Scientist: The target is a Clostridium protein N-acetyltransferase of the RimJ/RimL family. Its sequence is: MRRVESKDSDILFKWINDEEVIKNSRYMKGKSLEEFDEWFQKRINNKNVYMFILEKENNYIGQINFEIINREAIINYSIDREFRNKGFGKELVKYIQDFIYDELKDVEKIVAYIRNSNIPSIKVFESLGFISEIYEKDAVKLQNNISRDK

The starting design is a helical minibinder of 92 residues: MTQKELEDALDDLFDEGVAILEEGNDIMKNYKGTEEEIKELLKKIKQLKEIGIKMKELIEQLDPYYIDMTRYYSVLDLIEEFEKSVKELINQ

A model of the two together, with the target as the first chain:
């Protein structure tokens, strides 16, 4: 796992425009190159946004990112289509749980909003102790409280 | 408004809402039950409700398939949770 750098723009562009990623997220539309470049520059320059990429053996496996909003970390992840259903989603989310616990002590909760049709993603979060609840008619809110003693 | 103008306006409301939420949560974390604390928390509820209404109006004008809606919905959720938390805290 490493932090995303400007050189990663091509692989992130591929993933944000992957049909399955679009289908399974609340993002229903891909981005043109110009839209992506503007979006990417905004995110990489935002001090409250953390973006990570999983590389193994010269393979780009997936990404996970979060934005800190009011002491909550709002997570999104995606896995390259060639590496899905191999436990990498759980590896990404587990890494971020540990990173936030160790490095971002003011963050009190981790949250994800997942389309209710995205059963694999929901199960990843539940396997790591997230609690799901219905959120509108097309999604679930998954959350995990980090801070109990502060 | 163009889709870009809508997004920019939503980002401005997002920033304003987050700032008010952070101030309110700091008051609640150090809550001593003073009249000043209660007055400030109720003022922030009113401000956040106005922001939420404006955000919902702008979201309705967005392309329903437009990208990065998660952050706006997150703030709307936090605004509702803030009001609930303040009311529970004041009524203890």
């Amino acid at each position: 796992m490493r932090r995303v750098e400007s050189k990663d723009s091509d692989i992130l562009f591929k993933w944000i425009n992957d049909e399955e990623v679009i289908k399974n997220s609340r993002y229903m539309k891909g981005k043109s190159l110009e839209e992506f470049d503007e979006w990417f520059q905004k995110r990489i320059n935002n001090k409250n946004v953390y973006m990570f990429i999983l590389e193994k053996e010269n393979n780009y496996i997936g990404q996970i990112n979060f934005e800190i909003i009011n002491r909550e970390a709002i997570i999104n992840y995606s896995i390259d289509r060639e590496f899905r259903n191999k436990g990498f989603g759980k590896e990404l989310v587990k890494y971020i749980q540990d990173f936030i616990y160790d490095e971002l002590k003011d963050v009190e909760k981790i949250v994800a909003y997942i389309r209710n049709s995205n059963i694999p993603s929901i199960k990843v979060f539940e396997s790591l102790g997230f609690i799901s609840e219905i959120y509108e008619k097309d999604a679930v809110k998954l959350q995990n409280n980090i801070s109990r003693d502060k | 408004m163009t889709q870009k103008e809508l997004e920019d306006a939503l980002d401005d409301l997002f920033d304003e809402g987050v700032a008010i939420l952070e101030e309110g949560n700091d008051i609640m974390k150090n809550y001593k039950g003073t009249e000043e604390e209660i007055k400030e928390l109720l003022k922030k509820i009113k401000q956040l409700k106005e922001i939420g209404i404006k955000m919902k109006e702008l979201i309705e004008q967005l392309d329903p398939y437009y990208i990065d809606m998660t952050r706006y919905y997150s703030v709307l959720d936090l605004i509702e949770e803030f009001e609930k938390s303040v009311k529970e805290l004041i009524n203890q």

Where does it sit?

Colleague: It lies against target strands bearing Glu67, Ile69, Glu72, Ile74, Val111, Tyr113, Tyr135 and Lys141, and loops bearing Arg26, Tyr27, Lys29, Asn70 and Arg71. All structures and outcomes here are computed predictions, not measurements. Each variant is compared with the template, the best design so far.

Scientist: What about valine 18 to alanine, in the binder's first helix?

Colleague: Val18 only grazes target Ile69. The variant ranks worse and has no reliable pose. With so little direct contact, the valine may matter mainly for the binder's own packing.

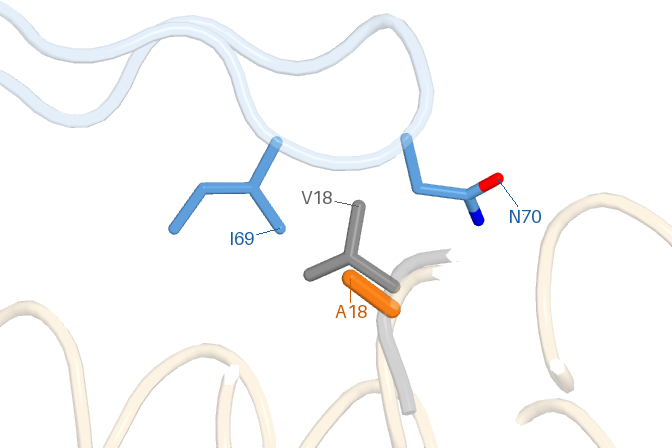
Valine 18 to alanine near target Ile69 and Asn70, with the old side chain gray, the new one orange and target residues blue. Only one of the repeated predictions is pictured each time, with dashes for its possible hydrogen bonds; only those that persist from model to model count as bonds in the text.

Scientist: And phenylalanine 14 to asparagine with tyrosine 65 to methionine?

Colleague: Phe14, in helix 1, rests on target Ile69. Tyr65, in helix 2, lies against target Met28 and shares a backbone hydrogen bond with target Lys29. The pair ranks far worse and cannot be placed with confidence. Losing aromatic packing is a plausible cause, but neither mutation can be singled out.

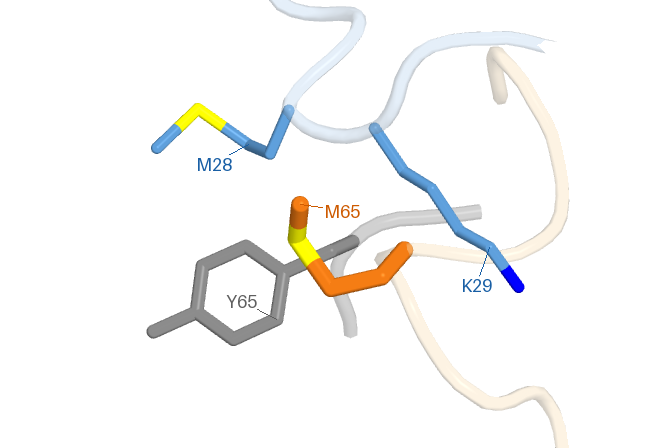
Tyrosine 65 to methionine, overlaid on the template's pose, with target Met28 and Lys29.

Scientist: How about aspartate 11 to glutamate with aspartate 77 to glutamine?

Colleague: Asp11, in helix 1, brushes target Lys42. Asp77, in helix 3, hydrogen-bonds to target Tyr113 and forms a salt bridge with Lys141. Together the mutations are predicted to be neutral, so the template stays. Glu11 has no lasting contact and Gln77 only faint ones, though new packing on target Tyr27 and Lys29 may compensate.

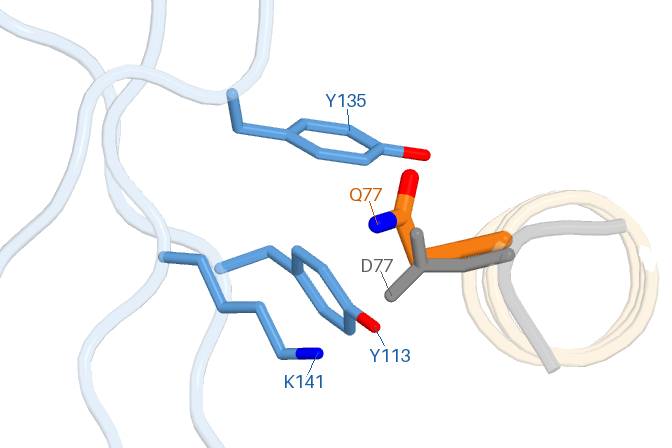
Aspartate 77 to glutamine, with target Tyr113, Tyr135 and Lys141.

Scientist: What does tyrosine 66 to glycine do?

Colleague: Tyr66, in the loop before helix 3, has no consistent target contact. Glycine ranks better, and this variant becomes the template. Gly66 makes a backbone hydrogen bond with target Lys29, binder Met69 and Tyr73 settle against target Tyr27, and binder Asp77 gains a hydrogen bond to target Tyr135. Glycine allows backbone angles that other residues resist, which probably helps the loop fit.

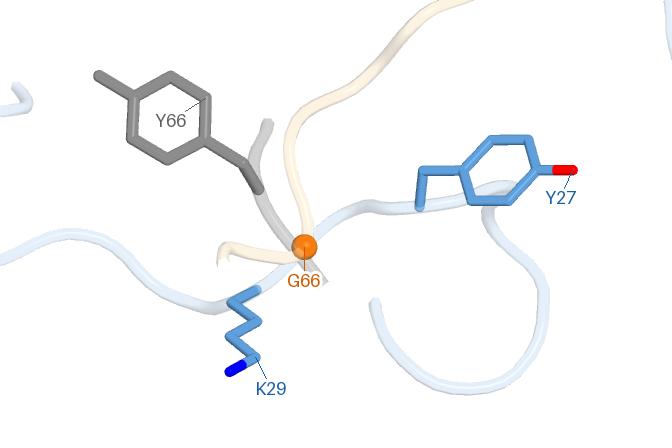
Tyrosine 66 to glycine, with target Tyr27 and Lys29.

Scientist: In the same loop, what about aspartate 68 to glutamate?

Colleague: Asp68 shares a backbone hydrogen bond with target Tyr27. The mutation is predicted to be deleterious. Glu68 instead lies against target Trp39 and hydrogen-bonds to it, while binder Gly66 loses its backbone bond. The longer side chain may pull the loop out of position.

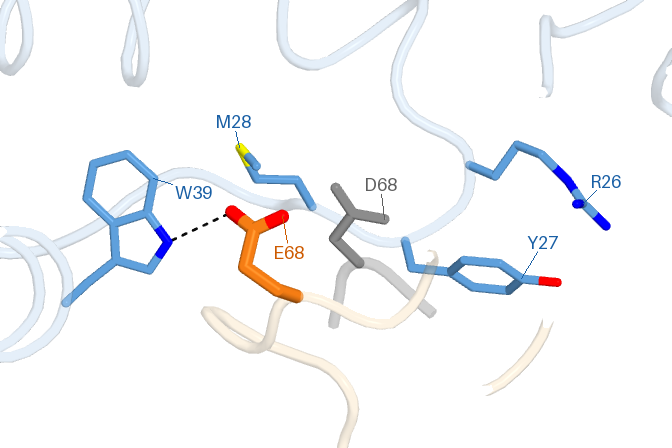
Aspartate 68 to glutamate, with target Arg26, Tyr27, Met28 and Trp39.

Scientist: And leucine 21 to tyrosine?

Colleague: Leu21, in helix 1, makes only glancing contact with target Asn70. Tyrosine ranks far worse, and no dependable pose emerges. Perhaps its large, polar-tipped ring cannot fit the space that leucine fills.

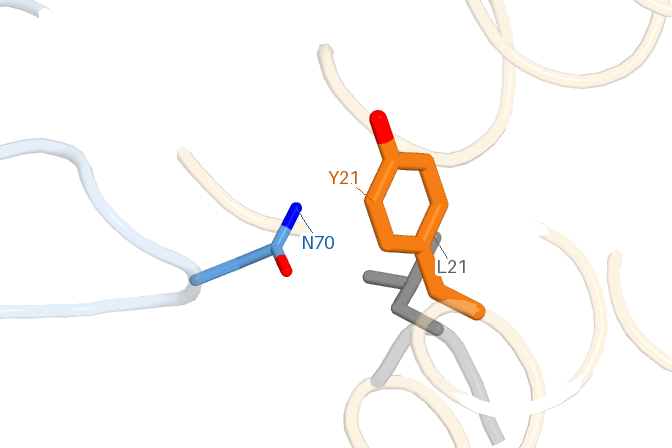
Leucine 21 to tyrosine, beside target Asn70.

Scientist: What happens with glycine 66 to serine?

Colleague: Gly66 has that backbone bond to target Lys29. This variant ranks worse. Ser66 merely skims that lysine, and binder Asp77 loses its bond to target Tyr135. Since tyrosine also trails glycine, the loop seems to prefer no side chain here.

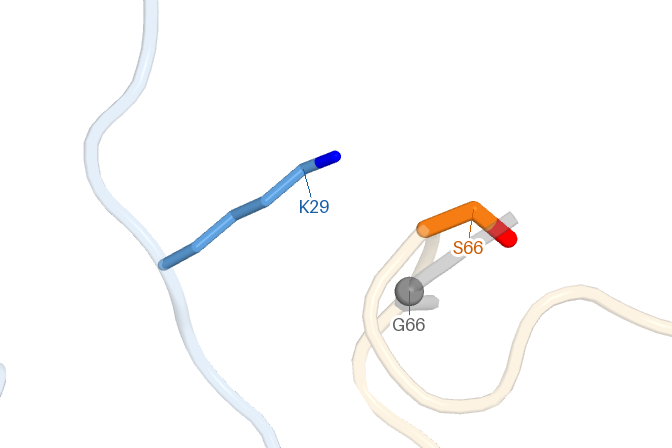
Glycine 66 to serine near target Lys29, with the template overlaid on the variant's pose.

Scientist: How about leucine 21 to threonine with isoleucine 67 to leucine?

Colleague: Leu21 grazes target Asn70, and Ile67, in the loop, has a backbone hydrogen bond with target Tyr27. The combination is predicted to be strongly deleterious, leaving the pose uncertain. Threonine is more polar than leucine and less suited to helices, but the loop mutation could also be responsible.

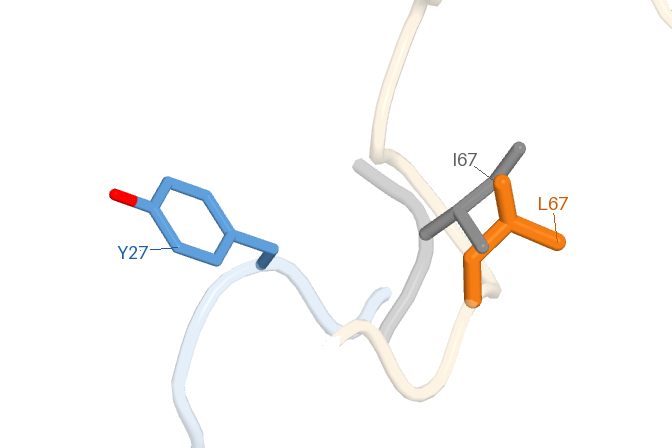
Isoleucine 67 to leucine, overlaid on the template's pose, with target Tyr27.

Scientist: And leucine 78 to glutamine?

Colleague: Leu78, in helix 3, lightly touches target Ile69, Asn70 and Glu72. Glutamine ranks far better and is carried forward. Gln78 hydrogen-bonds to the backbone of target Ile69 and to Asn70 and Glu72. An amide both donates and accepts hydrogen bonds, which likely suits this polar turn. Binder Glu22 also meets target Asn70, and binder Asp26 pairs with target Arg71, although Gly66 gives up its backbone bond.

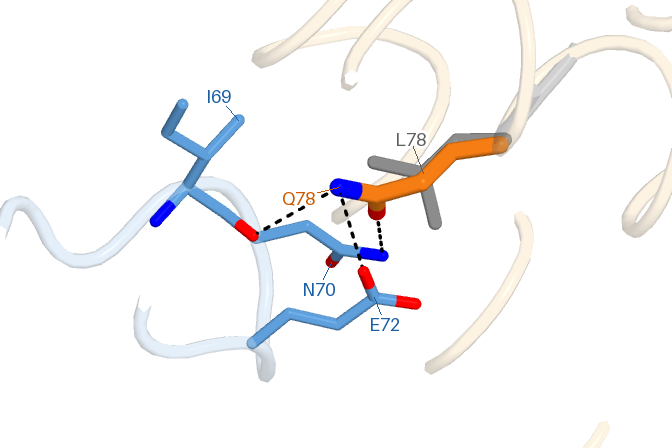
Leucine 78 to glutamine, with target Ile69, Asn70 and Glu72.

Scientist: What about aspartate 26 to glutamate?

Colleague: Asp26, in helix 1, forms a salt bridge with target Arg71. The variant ranks about the same and is not kept. Glu26 holds no stable contact, suggesting that this bridge contributes little.

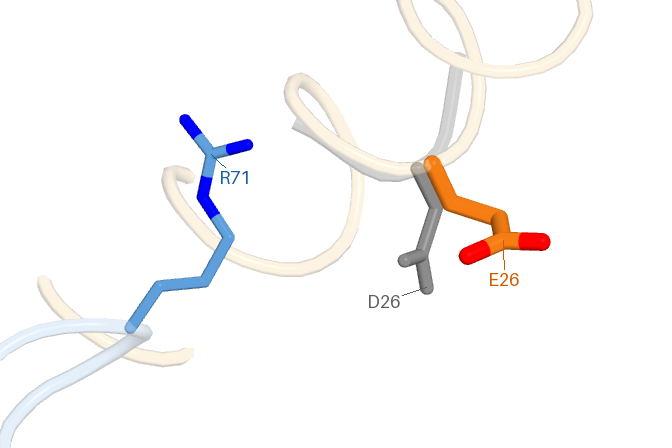
Aspartate 26 to glutamate, with target Arg71.

Scientist: What comes of glutamine 78 to arginine?

Colleague: Gln78 bonds to target Ile69, Asn70 and Glu72. Arginine ranks far worse. It gains a salt bridge with target Glu72, but loses the amide's hydrogen bonds and brings positive charge near target Lys141, whose bridge to binder Asp77 disappears. The new charge pair apparently cannot make up for that disruption.

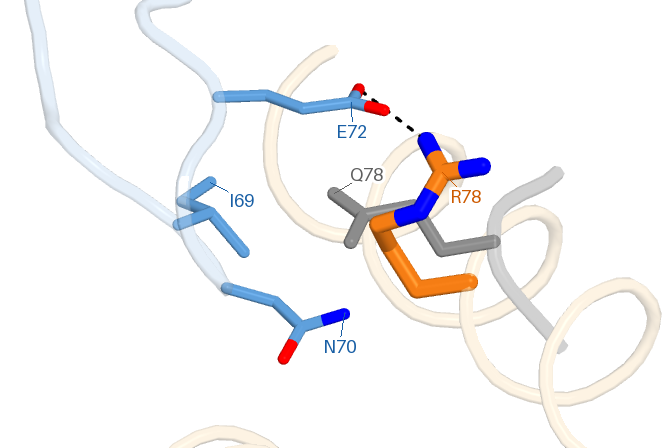
Glutamine 78 to arginine, with target Ile69, Asn70 and Glu72.

Scientist: And threonine 70 to asparagine with serine 74 to leucine?

Colleague: Both are in helix 3, Thr70 against target Tyr113 and Ser74 against target Ile74. The pair is predicted to be beneficial and joins the template. The binder's new Asn70 keeps the Tyr113 contact and hydrogen-bonds to target Arg26. Leu74 spreads across target Ile69, Glu72, Ile74, Val111 and Tyr113. Covering this largely hydrophobic patch and adding a hydrogen bond could both help, but their contributions cannot be separated.

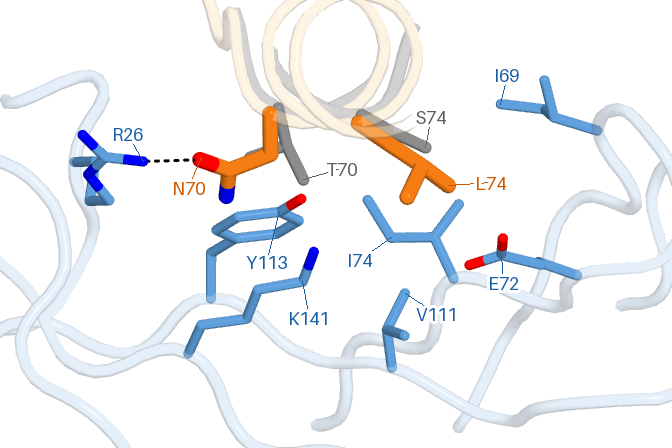
Serine 74 to leucine and threonine 70 to asparagine, with target residues including Arg26, Ile69, Ile74, Val111 and Tyr113.

Scientist: How does glutamine 78 to histidine fare?

Colleague: Gln78 still bonds to target Asn70, Glu72 and the Ile69 backbone. The histidine variant ranks worse. It keeps the bonds to Asn70 and Glu72 but misses the backbone. Leucine and arginine lack that bond too, so it may be what sets glutamine apart.

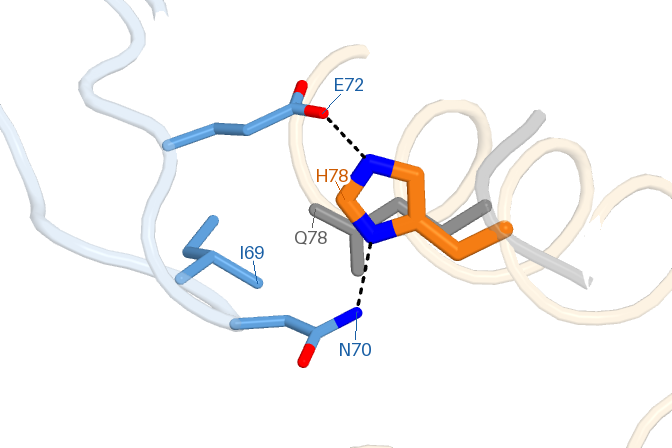
Glutamine 78 to histidine, with target Ile69, Asn70 and Glu72.

Scientist: What about aspartate 77 to histidine?

Colleague: Asp77 hydrogen-bonds to target Tyr113 and Tyr135 and pairs with Lys141. This mutation is predicted to be deleterious. His77 only brushes the lysine, and binder Leu74 loses contact with target Ile74. Glutamine was tolerated here in an earlier double variant, so the ring's shape may matter as well as the lost charge.

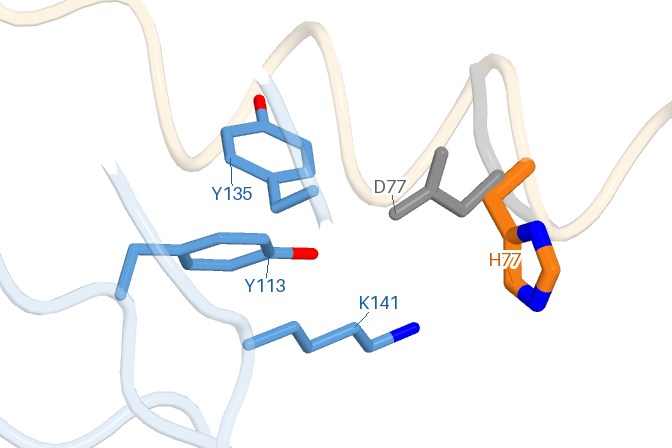
Aspartate 77 to histidine, with target Tyr113, Tyr135 and Lys141.

Scientist: And leucine 21 to proline?

Colleague: Leu21 still just reaches target Asn70. Proline ranks far worse. The binder adopts a different pose, in which Pro21 has no persistent target contact. Proline lacks the backbone hydrogen that a helix needs, so it probably distorts helix 1.

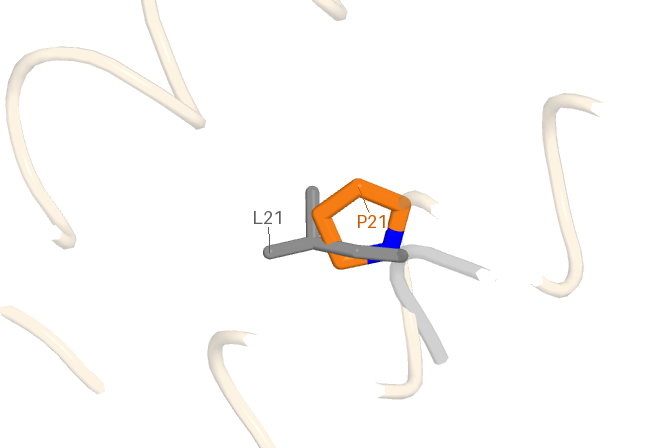
Leucine 21 to proline, with the template overlaid on the variant's pose.

Scientist: What does aspartate 26 to tryptophan do?

Colleague: Asp26 pairs with target Arg71. The variant ranks worse. Trp26 finds no steady partner, while binder residues 64 to 66 gain contacts with target Tyr27 and Lys29. Glutamate loses the same bridge harmlessly, so the contacts do not readily explain this. An exposed, bulky ring may be the problem.

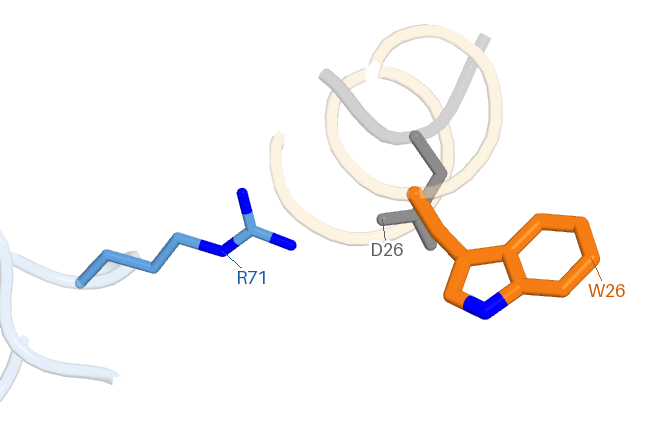
Aspartate 26 to tryptophan, with target Arg71.

Scientist: How about glutamate 22 to arginine?

Colleague: Glu22, in helix 1, leans on target Asn70. The charge reversal is predicted to be neutral, and the template is unchanged. Arg22 hardly reaches that asparagine, binder Asn25 loses its hydrogen bond to it, and binder Asp26 loses its salt bridge. These polar contacts appear dispensable.

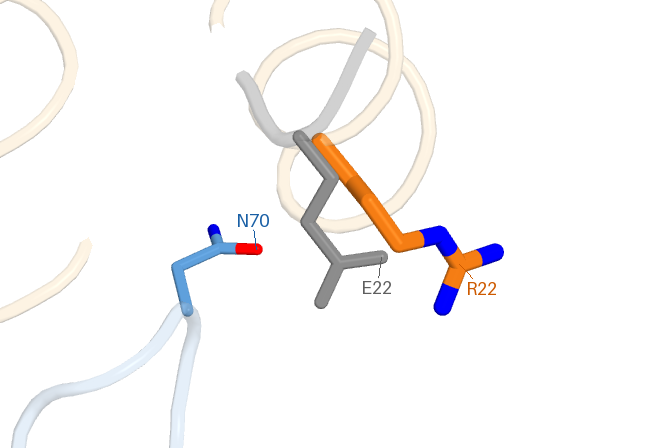
Glutamate 22 to arginine, with target Asn70.

Scientist: And tyrosine 73 to tryptophan with aspartate 77 to alanine?

Colleague: Tyr73, in helix 3, rests against target Arg26 and Tyr135, while Asp77 engages target Tyr113, Tyr135 and Lys141. Together they rank far worse. Neither new residue keeps a steady contact, and binder Leu74 comes away from target Ile69 and Val111. Helix 3 seems to be unseated, though either mutation could be the cause.

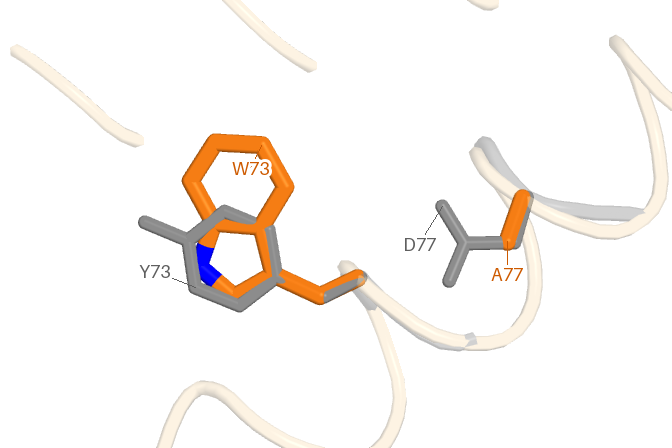
Aspartate 77 to alanine and tyrosine 73 to tryptophan, with the template overlaid on the variant's pose.

Scientist: Which design ranks best overall?

Colleague: The one combining tyrosine 66 to glycine, leucine 78 to glutamine, threonine 70 to asparagine and serine 74 to leucine. It ranks far better than the start, and its interface is predicted with confidence. Its sequence is: MTQKELEDALDDLFDEGVAILEEGNDIMKNYKGTEEEIKELLKKIKQLKEIGIKMKELIEQLDPYGIDMNRYYLVLDQIEEFEKSVKELINQ

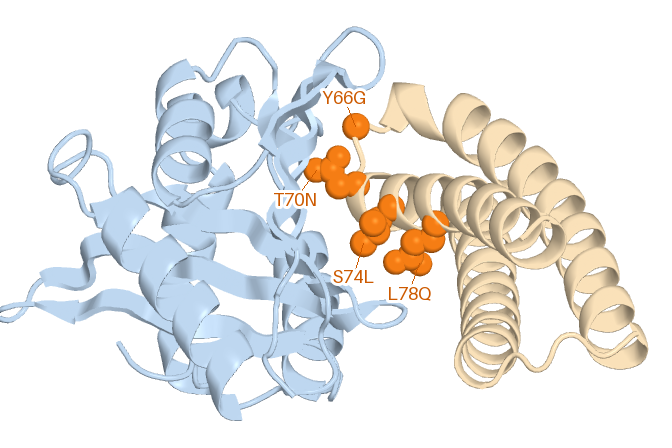
The whole final complex, with the target pale blue, the binder pale orange and side chains that differ from the start as orange spheres.

Scientist: So what does this target want from a binder?

Colleague: The predictions favor an interface carried by helix 3. At binder position 78 they prefer glutamine, whose amide reaches the target's Ile69 backbone as well as Asn70 and Glu72. They favor leucine at 74, over the hydrophobic strand patch, together with asparagine at 70, beside target Arg26. The best design also keeps Tyr73 against target Arg26 and Tyr135, and a small acid at 77 among target Tyr113, Tyr135 and Lys141.

Elsewhere in the binder, the predictions favor glycine at loop position 66 and retaining the hydrophobic Val18 and Leu21, despite their light target contact. Phe14 may belong with them, though it is only changed as part of a pair. Positions 22 and 26 are more forgiving.

They disfavor arginine or histidine at 78, histidine at 77, serine or tyrosine at 66, glutamate at 68, tryptophan at 26, alanine at 18, and tyrosine or proline at 21.